# Reshaping a minibinder against precorrin-2 dehydrogenase

A phenylalanine on the target's C-terminal helix is the landmark of this site, with side chains from two helices of the binder gathered around its ring. The target is precorrin-2 dehydrogenase from Deferribacterales, and the binder is a 76-residue, four-helix miniprotein.

Target sequence: MVPFIFNLTDKKILVAGGGAEAESLLVSFLGHDPKIKVISPACTENIKLFHRFGRIEFEQRWAEESDVDSSYYFVFAVTGDSEVDAETAAWARKAHVPVFVQNNSLLSDFVLERGEEGETSDFDKIKELLKTRRG

Starting binder: MSFEEVVAELMELEKLVKNENDKVYFLVILDFFKKNGGVLDRKAFEEEIKDYSEKRRKEMLKAFDDFVEIVELLKQ

Predicted complex (target, then binder):
């Protein structure tokens, strides 16, 4: 497997799904300011919060073939329903867009490396870092 | 530091946040900061989050106060 580093700033990303997997993906890359649309019949509380503060676009429905087009830099098929996610992947391939498929490496064009959870407050860690950065 | 420089530094600091809940809170408060032109009015933030559970509001306000301190440290 060959790692690549992508600049996601202002890149359009489609996330088909709104559960825990979709949330984990969003948390990993939202800070890079991509242009994200989430399409899902339901979503987690955190995804609703991201939408409320204008960080993402959200459409409460199932994704359709017309939603997946070549304007997207990446597509994430992450509903957790293997048949739905495989169909989304087929749409992405037809549109020539790289797709990640939840729990299906064979259908995925890439993987996303995700960080580990921390036990200490990251806010405290940042405050300590800034205090020691004073020179 | 200019407002734009503070925002840029905060965006770099966000990359150090690994805990998912902390990351959510950092991003939400950063968006609030940017939307309000660098003003971190606690009462205004409390109003924005009033519809969430008491537990979640308490966590977000704790994170808000920490974020205020981070901005103050950046400006020193």
């Amino acid at each position: 497997m060959v790692p690549f580093i992508f600049n996601l700033t202002d890149k359009k990303i489609l996330v088909a799904g709104g559960g825990a997997e979709a949330e984990s993906l969003l948390v990993s890359f939202l800070g890079h300011d991509p242009k994200i649309k989430v399409i899902s019949p339901a979503c987690t509380e955190n995804i609703k919060l991201f939408h409320r503060f204008g960080r993402i676009e959200f459409e409460q429905r199932w994704a359709e073939e017309s939603d997946v087009d070549s304007s997207y830099y990446f597509v994430f098929a992450v509903t957790g329903d293997s048949e739905v996610d495989a169909e989304t992947a087929a749409w992405a391939r037809k549109a020539h867009v790289p797709v990640f498929v939840q729990n299906n490496s064979l259908l995925s064009d890439f993987v996303l490396e995700r960080g580990e959870e921390g036990e200490t407050s990251d806010f405290d860690k940042i405050k300590e870092l800034l205090k020691t950065r004073r020179g | 530091m200019s407002f734009e420089e503070v925002v840029a530094e905060l965006m770099e600091l966000e990359k150090l946040v690994k805990n998912e809940n902390d990351k959510v809170y950092f991003l939400v408060i950063l968006d609030f900061f940017k939307k309000n032109g660098g003003v971190l009015d606690r009462k205004a933030f409390e109003e924005e989050i009033k519809d969430y559970s008491e537990k979640r509001r308490k966590e977000m306000l704790k994170a808000f106060d920490d974020f205020v301190e981070i901005v103050e440290l950046l400006k020193q």

Every structure and outcome here is computed from modelled interfaces, and none is measured.

That ring is Phe123, which forms a hydrophobic patch with the target's Ile126 and Leu130. A second patch, made of Leu49, Phe50 and Phe53, is bordered by Glu45, Asn46, Arg52 and Arg55. Binder helices 2 and 4 reach both patches. Each round makes replacements in the template, meaning the best binder so far.

## Round 1: Asn19Ala and Ile49Leu

Together, Asn19Ala and Ile49Leu are predicted to be neutral, and the template stays. In the loop after binder helix 1, alanine gives up the hydrogen bond from Asn19 to the backbone of target Gly118, but keeps the main-chain bond to target Asp122. Binder position 49, in helix 3, makes no lasting contact with either side chain.

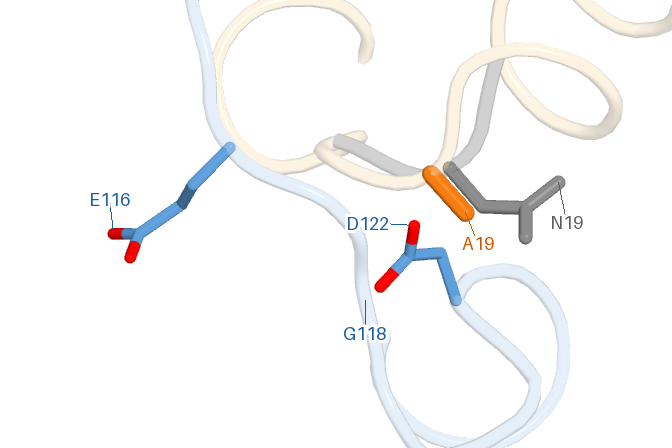
Asn19Ala beside target Gly118 and Asp122, with the old side chain in gray, the new one in orange and target residues in blue. Dashes in these pictures mark polar contacts in a single prediction; the description keeps to bonds found in a majority of the models.

## Round 2: Leu27Ile and Gln76Phe

Leu27Ile with Gln76Phe leaves computed binding about the same, so neither is kept. Leu27, in helix 2, rests against target Phe50, and isoleucine also reaches target Leu30 and Arg55. Elsewhere, contacts are both gained and lost. At the binder's C-terminus, the hydrogen bond to target Arg134 comes from the main chain and survives the replacement.

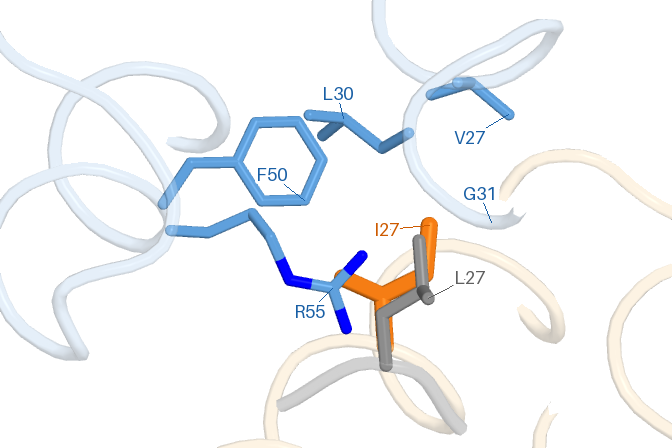
Leu27Ile with target Leu30, Phe50 and Arg55.

## Round 3: Asp31Asn and Ala63Arg

The variant with Asp31Asn and Ala63Arg matches the template in silico and is set aside. Removing the charge at position 31, in helix 2, trades a salt bridge with target Arg55 for a contact with target Leu49. In helix 4, arginine lies against target Phe123 as alanine did. The salt bridge appears dispensable, at least in this pairing.

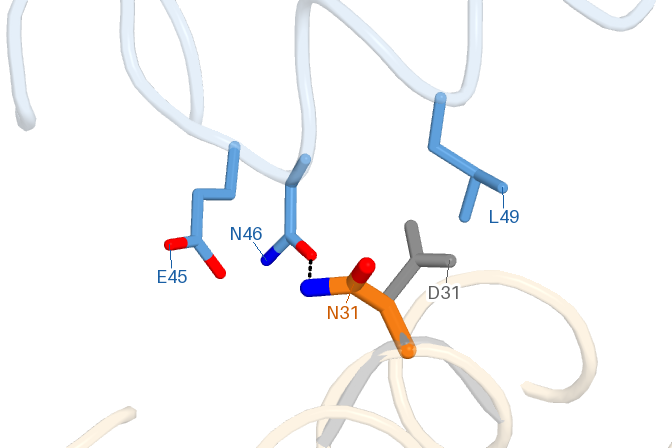
Asp31Asn near target Glu45, Asn46 and Leu49, with the old binder overlaid on the new pose.

## Round 4: Val24Leu

Val24Leu is predicted to leave binding unchanged, and valine remains. This helix 2 side chain sits against target Asn46 and Phe50. Leucine extends to target Val27 as well, while binder Val28 loses touch with target Phe53. There seems to be room for an extra carbon, but no reward for it.

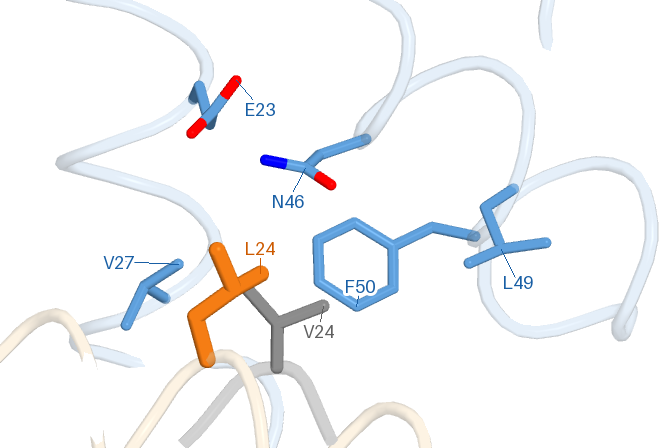
Val24Leu among target Val27, Asn46, Leu49 and Phe50.

## Round 5: Leu27Met

With Leu27Met, the design is about as likely to bind as before, by the model, and the template holds. Methionine keeps target Phe50 and adds Leu30 and Arg55, with a main-chain hydrogen bond to the arginine. Meanwhile, binder Asn19 and Glu20 lose their hydrogen bonds to target Gly118 and Ser24, which may offset the gain.

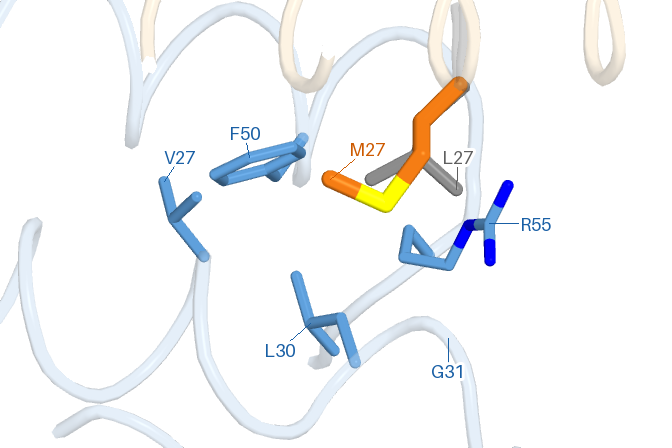
Leu27Met with target Leu30, Phe50 and Arg55.

## Round 6: Met60Leu

Met60Leu is predicted to improve binding greatly, and this design becomes the template. Both side chains reach from helix 4 to target Leu49, so the direct contact does not explain the difference. The changes are nearby: binder Asn21 gains a hydrogen bond to target Asn46, and binder Ile49 now meets target Phe53. Leucine is branched and less flexible than methionine, and it may seat the surrounding helices more snugly on this patch.

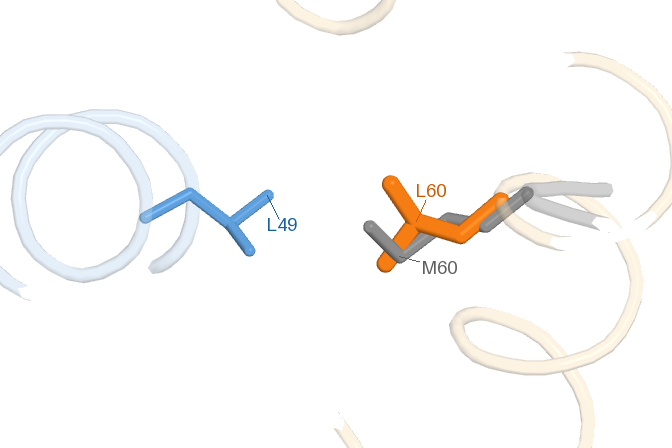
Met60Leu beside target Leu49.

## Round 7: Leu16Lys and Val17Ile

Computed binding goes down with Leu16Lys and Val17Ile, and both are dropped. Leu16, at the end of helix 1, only grazes target Asp122 and Leu129, whereas lysine lies against Leu129. In the following loop, isoleucine keeps valine's contact with target Asp122 and adds Ile126. A charge beside a hydrophobic residue could be costly, as could the parting of binder Leu27 from target Arg55, but neither replacement can be blamed alone.

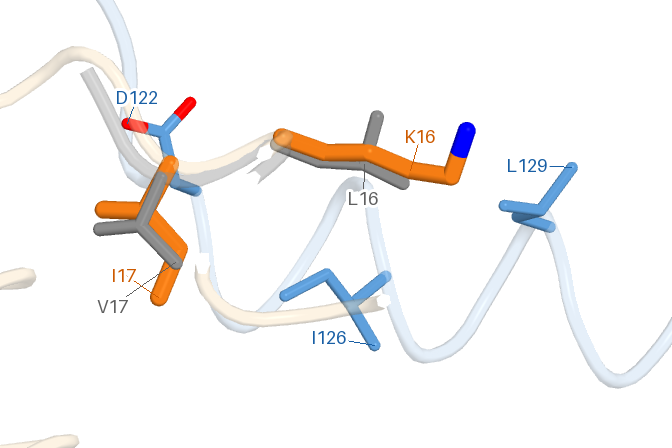
Val17Ile and Leu16Lys with target Asp122, Ile126 and Leu129.

## Round 8: Leu27Met

Leu27Met, now made alongside Leu60, is predicted to be strongly deleterious and is discarded. Methionine again touches target Leu30, in addition to the Phe50 and Arg55 that leucine reaches in this template. However, binder Asn21 and Ile49 lose the very contacts that arrived with Leu60. This suggests why a replacement that was neutral in round 5 is costly here: it disturbs an arrangement the earlier template did not have.

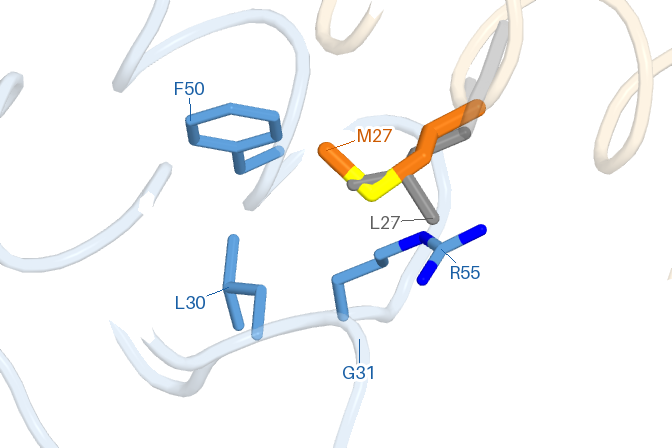
Leu27Met near target Leu30, Gly31, Phe50 and Arg55.

## Round 9: Tyr52Phe

Tyr52Phe outperforms the template by a wide margin in silico and is carried forward. From the loop between helices 3 and 4, tyrosine leans on target Leu49, and phenylalanine covers target Lys48 too. Binder Val24 and Tyr25 also close in on that leucine. Losing the hydroxyl, a group that is costly to bury without a partner, plausibly lets this hydrophobic cluster tighten.

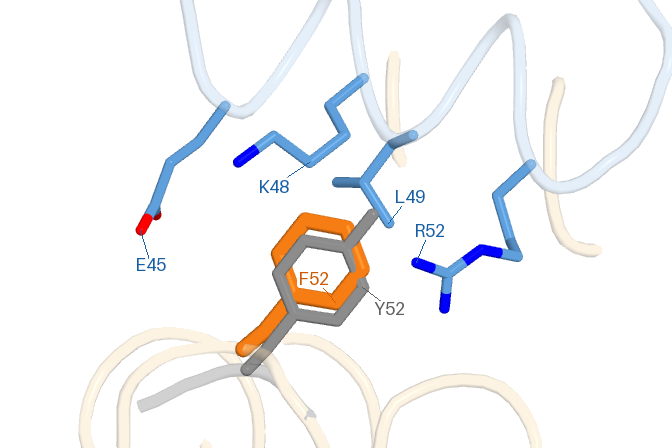
Tyr52Phe with target Glu45, Lys48, Leu49 and Arg52.

## Round 10: Asp31Phe and Glu69Arg

Asp31Phe and Glu69Arg make the design far less likely to bind, by the model, and are not retained. Phenylalanine touches target Leu30, Phe50 and Arg55 but cannot form aspartate's salt bridge. In helix 4, arginine forfeits the salt bridges from Glu69 to target Lys127 and Lys131 and brings a like charge near them. Binder Val24 and Tyr25 also withdraw from target Leu49. The added bulk, the charge reversal or both could be responsible.

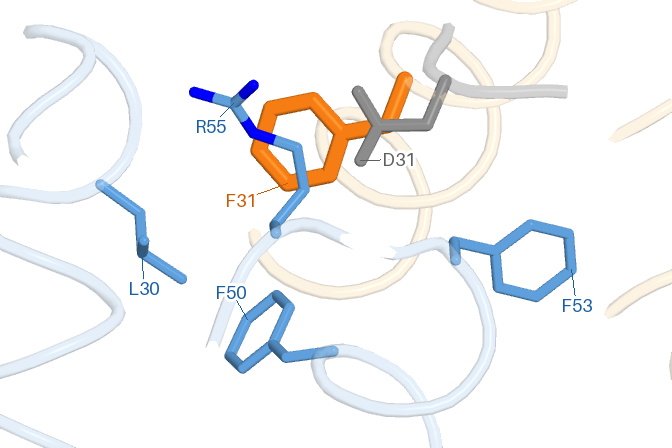
Asp31Phe among target Leu30, Phe50, Phe53 and Arg55.

## Round 11: Leu73Glu

Computed binding holds steady with Leu73Glu, so the template keeps leucine. Near the end of helix 4, Leu73 lies along target Lys127, Leu130 and Lys131. Glutamate lets go of Lys127 and forms a salt bridge with target Arg134, apparently an even exchange on this positively charged stretch.

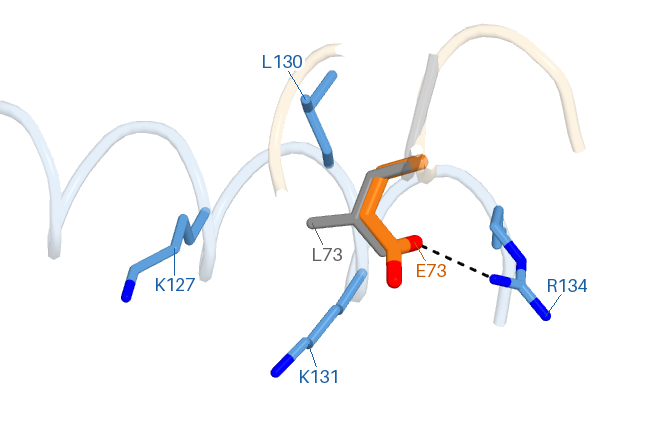
Leu73Glu with target Lys127, Leu130, Lys131 and Arg134.

## Round 12: Arg56Lys and Leu74Ile

The pair Arg56Lys and Leu74Ile is predicted to be beneficial, and both enter the template. Early in helix 4, lysine loses arginine's salt bridge to target Glu45 but still touches that residue, keeps the hydrogen bond to target Asn46 and adds target Leu49. Close by, binder Ser53 gains hydrogen bonds to Glu45, and binder Phe52 reaches target Arg52.

At the helix's other end, isoleucine retains target Leu130 and gains a main-chain hydrogen bond to target Arg134. Either end could account for the improvement.

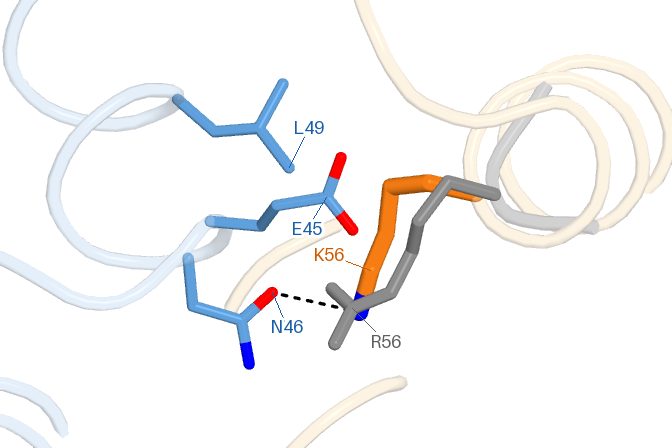
Arg56Lys beside target Glu45, Asn46 and Leu49.

## Round 13: Asn19Leu and Glu48Lys

Combining Asn19Leu with Glu48Lys is predicted to impair binding severely, and the template is unchanged. Leucine lies against the target's polar Gly118 to Thr120 loop without asparagine's hydrogen bond. Alanine lost that bond harmlessly in round 1, so any cost here more likely comes from hydrophobic bulk. In helix 3, lysine preserves glutamate's contacts with target Arg52 and Phe53 but now presses against the arginine, where repulsion is possible. The two effects cannot be separated.

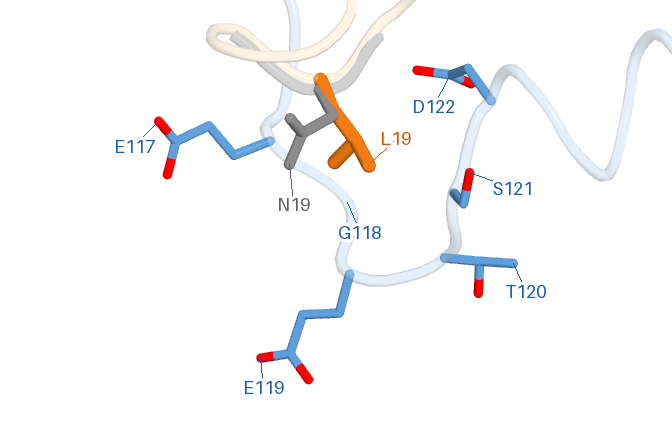
Asn19Leu along target Gly118, Glu119, Thr120 and Asp122.

## Round 14: Leu13Met

Leu13Met performs on a par with the template in silico and is not adopted. Either side chain reaches from helix 1 to target Ile126 and Leu130, which suggests that both supply enough hydrophobic cover.

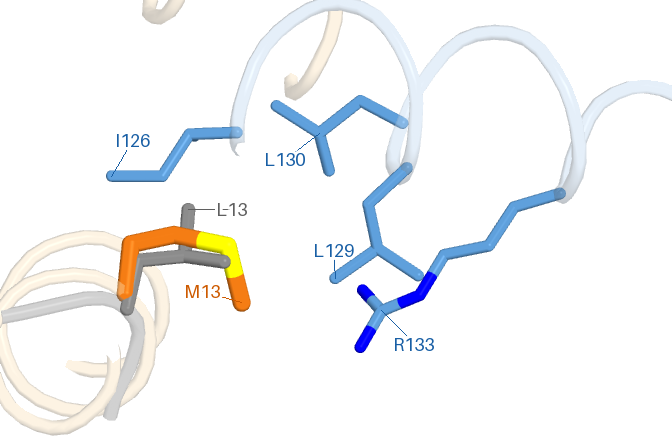
Leu13Met with target Ile126, Leu129, Leu130 and Arg133.

## Round 15: Asp22Lys and Leu30Val

Asp22Lys and Leu30Val, both in helix 2, are predicted to be neutral and are left behind. Asp22 hydrogen-bonds to the backbone of target Asp122 despite their like charges. Lysine removes that repulsion, bonds to the backbone of target Thr120 instead and stays against Phe123. Valine loses leucine's glancing contact with target Arg55. Binder Ile70 slips away from target Lys127 and Leu130, perhaps cancelling any electrostatic benefit.

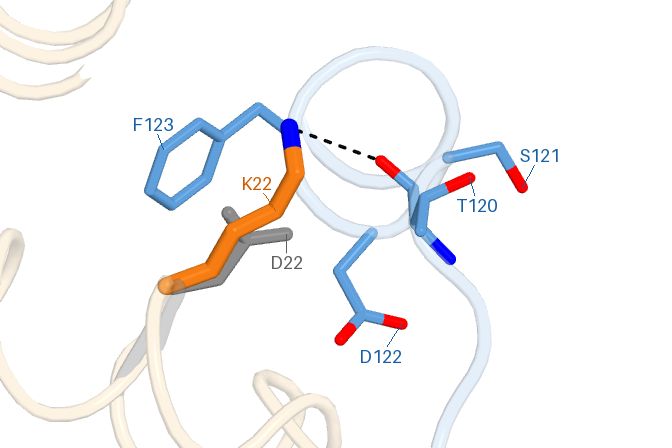
Asp22Lys near target Thr120, Asp122 and Phe123.

## Round 16: Phe26Leu

Phe26Leu makes little difference to computed binding, and phenylalanine stays. Leucine still reaches target Phe123 from helix 2, although binder Ile70 loses target Leu130. An aromatic pairing does not seem necessary at this position.

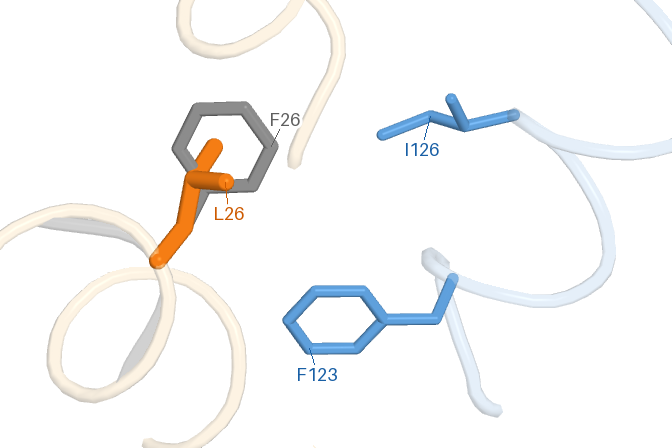
Phe26Leu with target Phe123 and Ile126.

## Round 17: Val24Ser

Val24Ser underperforms badly in silico and is rejected. Valine touches target Asn46, Leu49 and Phe50, but serine keeps only Phe50, and binder Tyr25 also comes off that leucine. Since the larger side chain was tolerated in round 4, the likely requirement is hydrophobic bulk, which a small polar residue cannot provide.

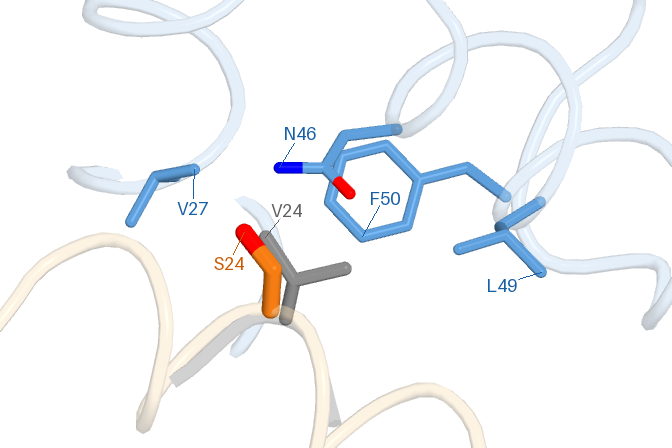
Val24Ser among target Val27, Asn46, Leu49 and Phe50.

## The resulting design

The best design comes from round 12 and carries Tyr52Phe, Arg56Lys, Met60Leu and Leu74Ile. It is predicted to bind far better than the starting binder, and its interface is modelled with confidence.

Final binder: MSFEEVVAELMELEKLVKNENDKVYFLVILDFFKKNGGVLDRKAFEEEIKDFSEKKRKELLKAFDDFVEIVELIKQ

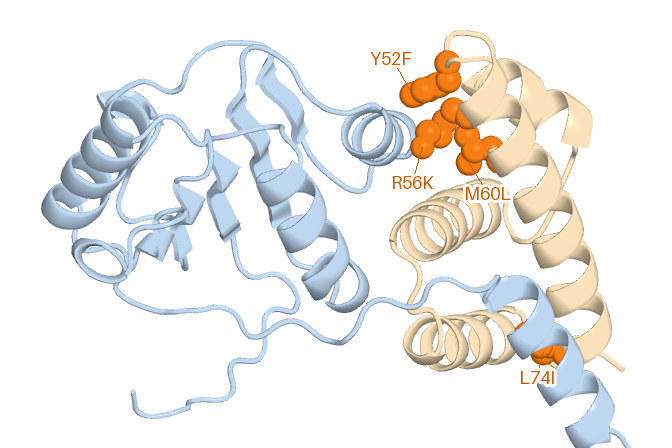
The final complex, with the target in pale blue, the binder in pale orange and side chains that differ from the start as orange spheres.

## What this target wants from a binder

Above all, the predictions favor a close hydrophobic fit around the target's Leu49, Phe50 and Phe53. The large gains come from conservative replacements there: leucine at binder position 60 and phenylalanine at 52. Position 24 is best kept aliphatic, and leucine is the safe choice at 27. At the rim, binder Asn21, Ser53 and Lys56 supply hydrogen bonds to target Glu45 or Asn46, though the predicted benefit of Lys56 is seen only together with Ile74.

On the target's Phe123 helix, the favored design places hydrophobic side chains at binder positions 13, 26, 70 and 74, with acidic Asp66 and Glu69 facing the target's lysines. This side appears more forgiving, accepting methionine at 13, leucine at 26 and glutamate at 73.

The predictions argue against serine at 24, and against methionine at 27 once Leu60 is present. On the weaker evidence of paired replacements, they also disfavor positive charge at 16, 48 or 69 and large hydrophobic side chains at 19 or 31. An added contact alone is a poor guide to predicted binding, so check what the neighboring residues gain or lose as well.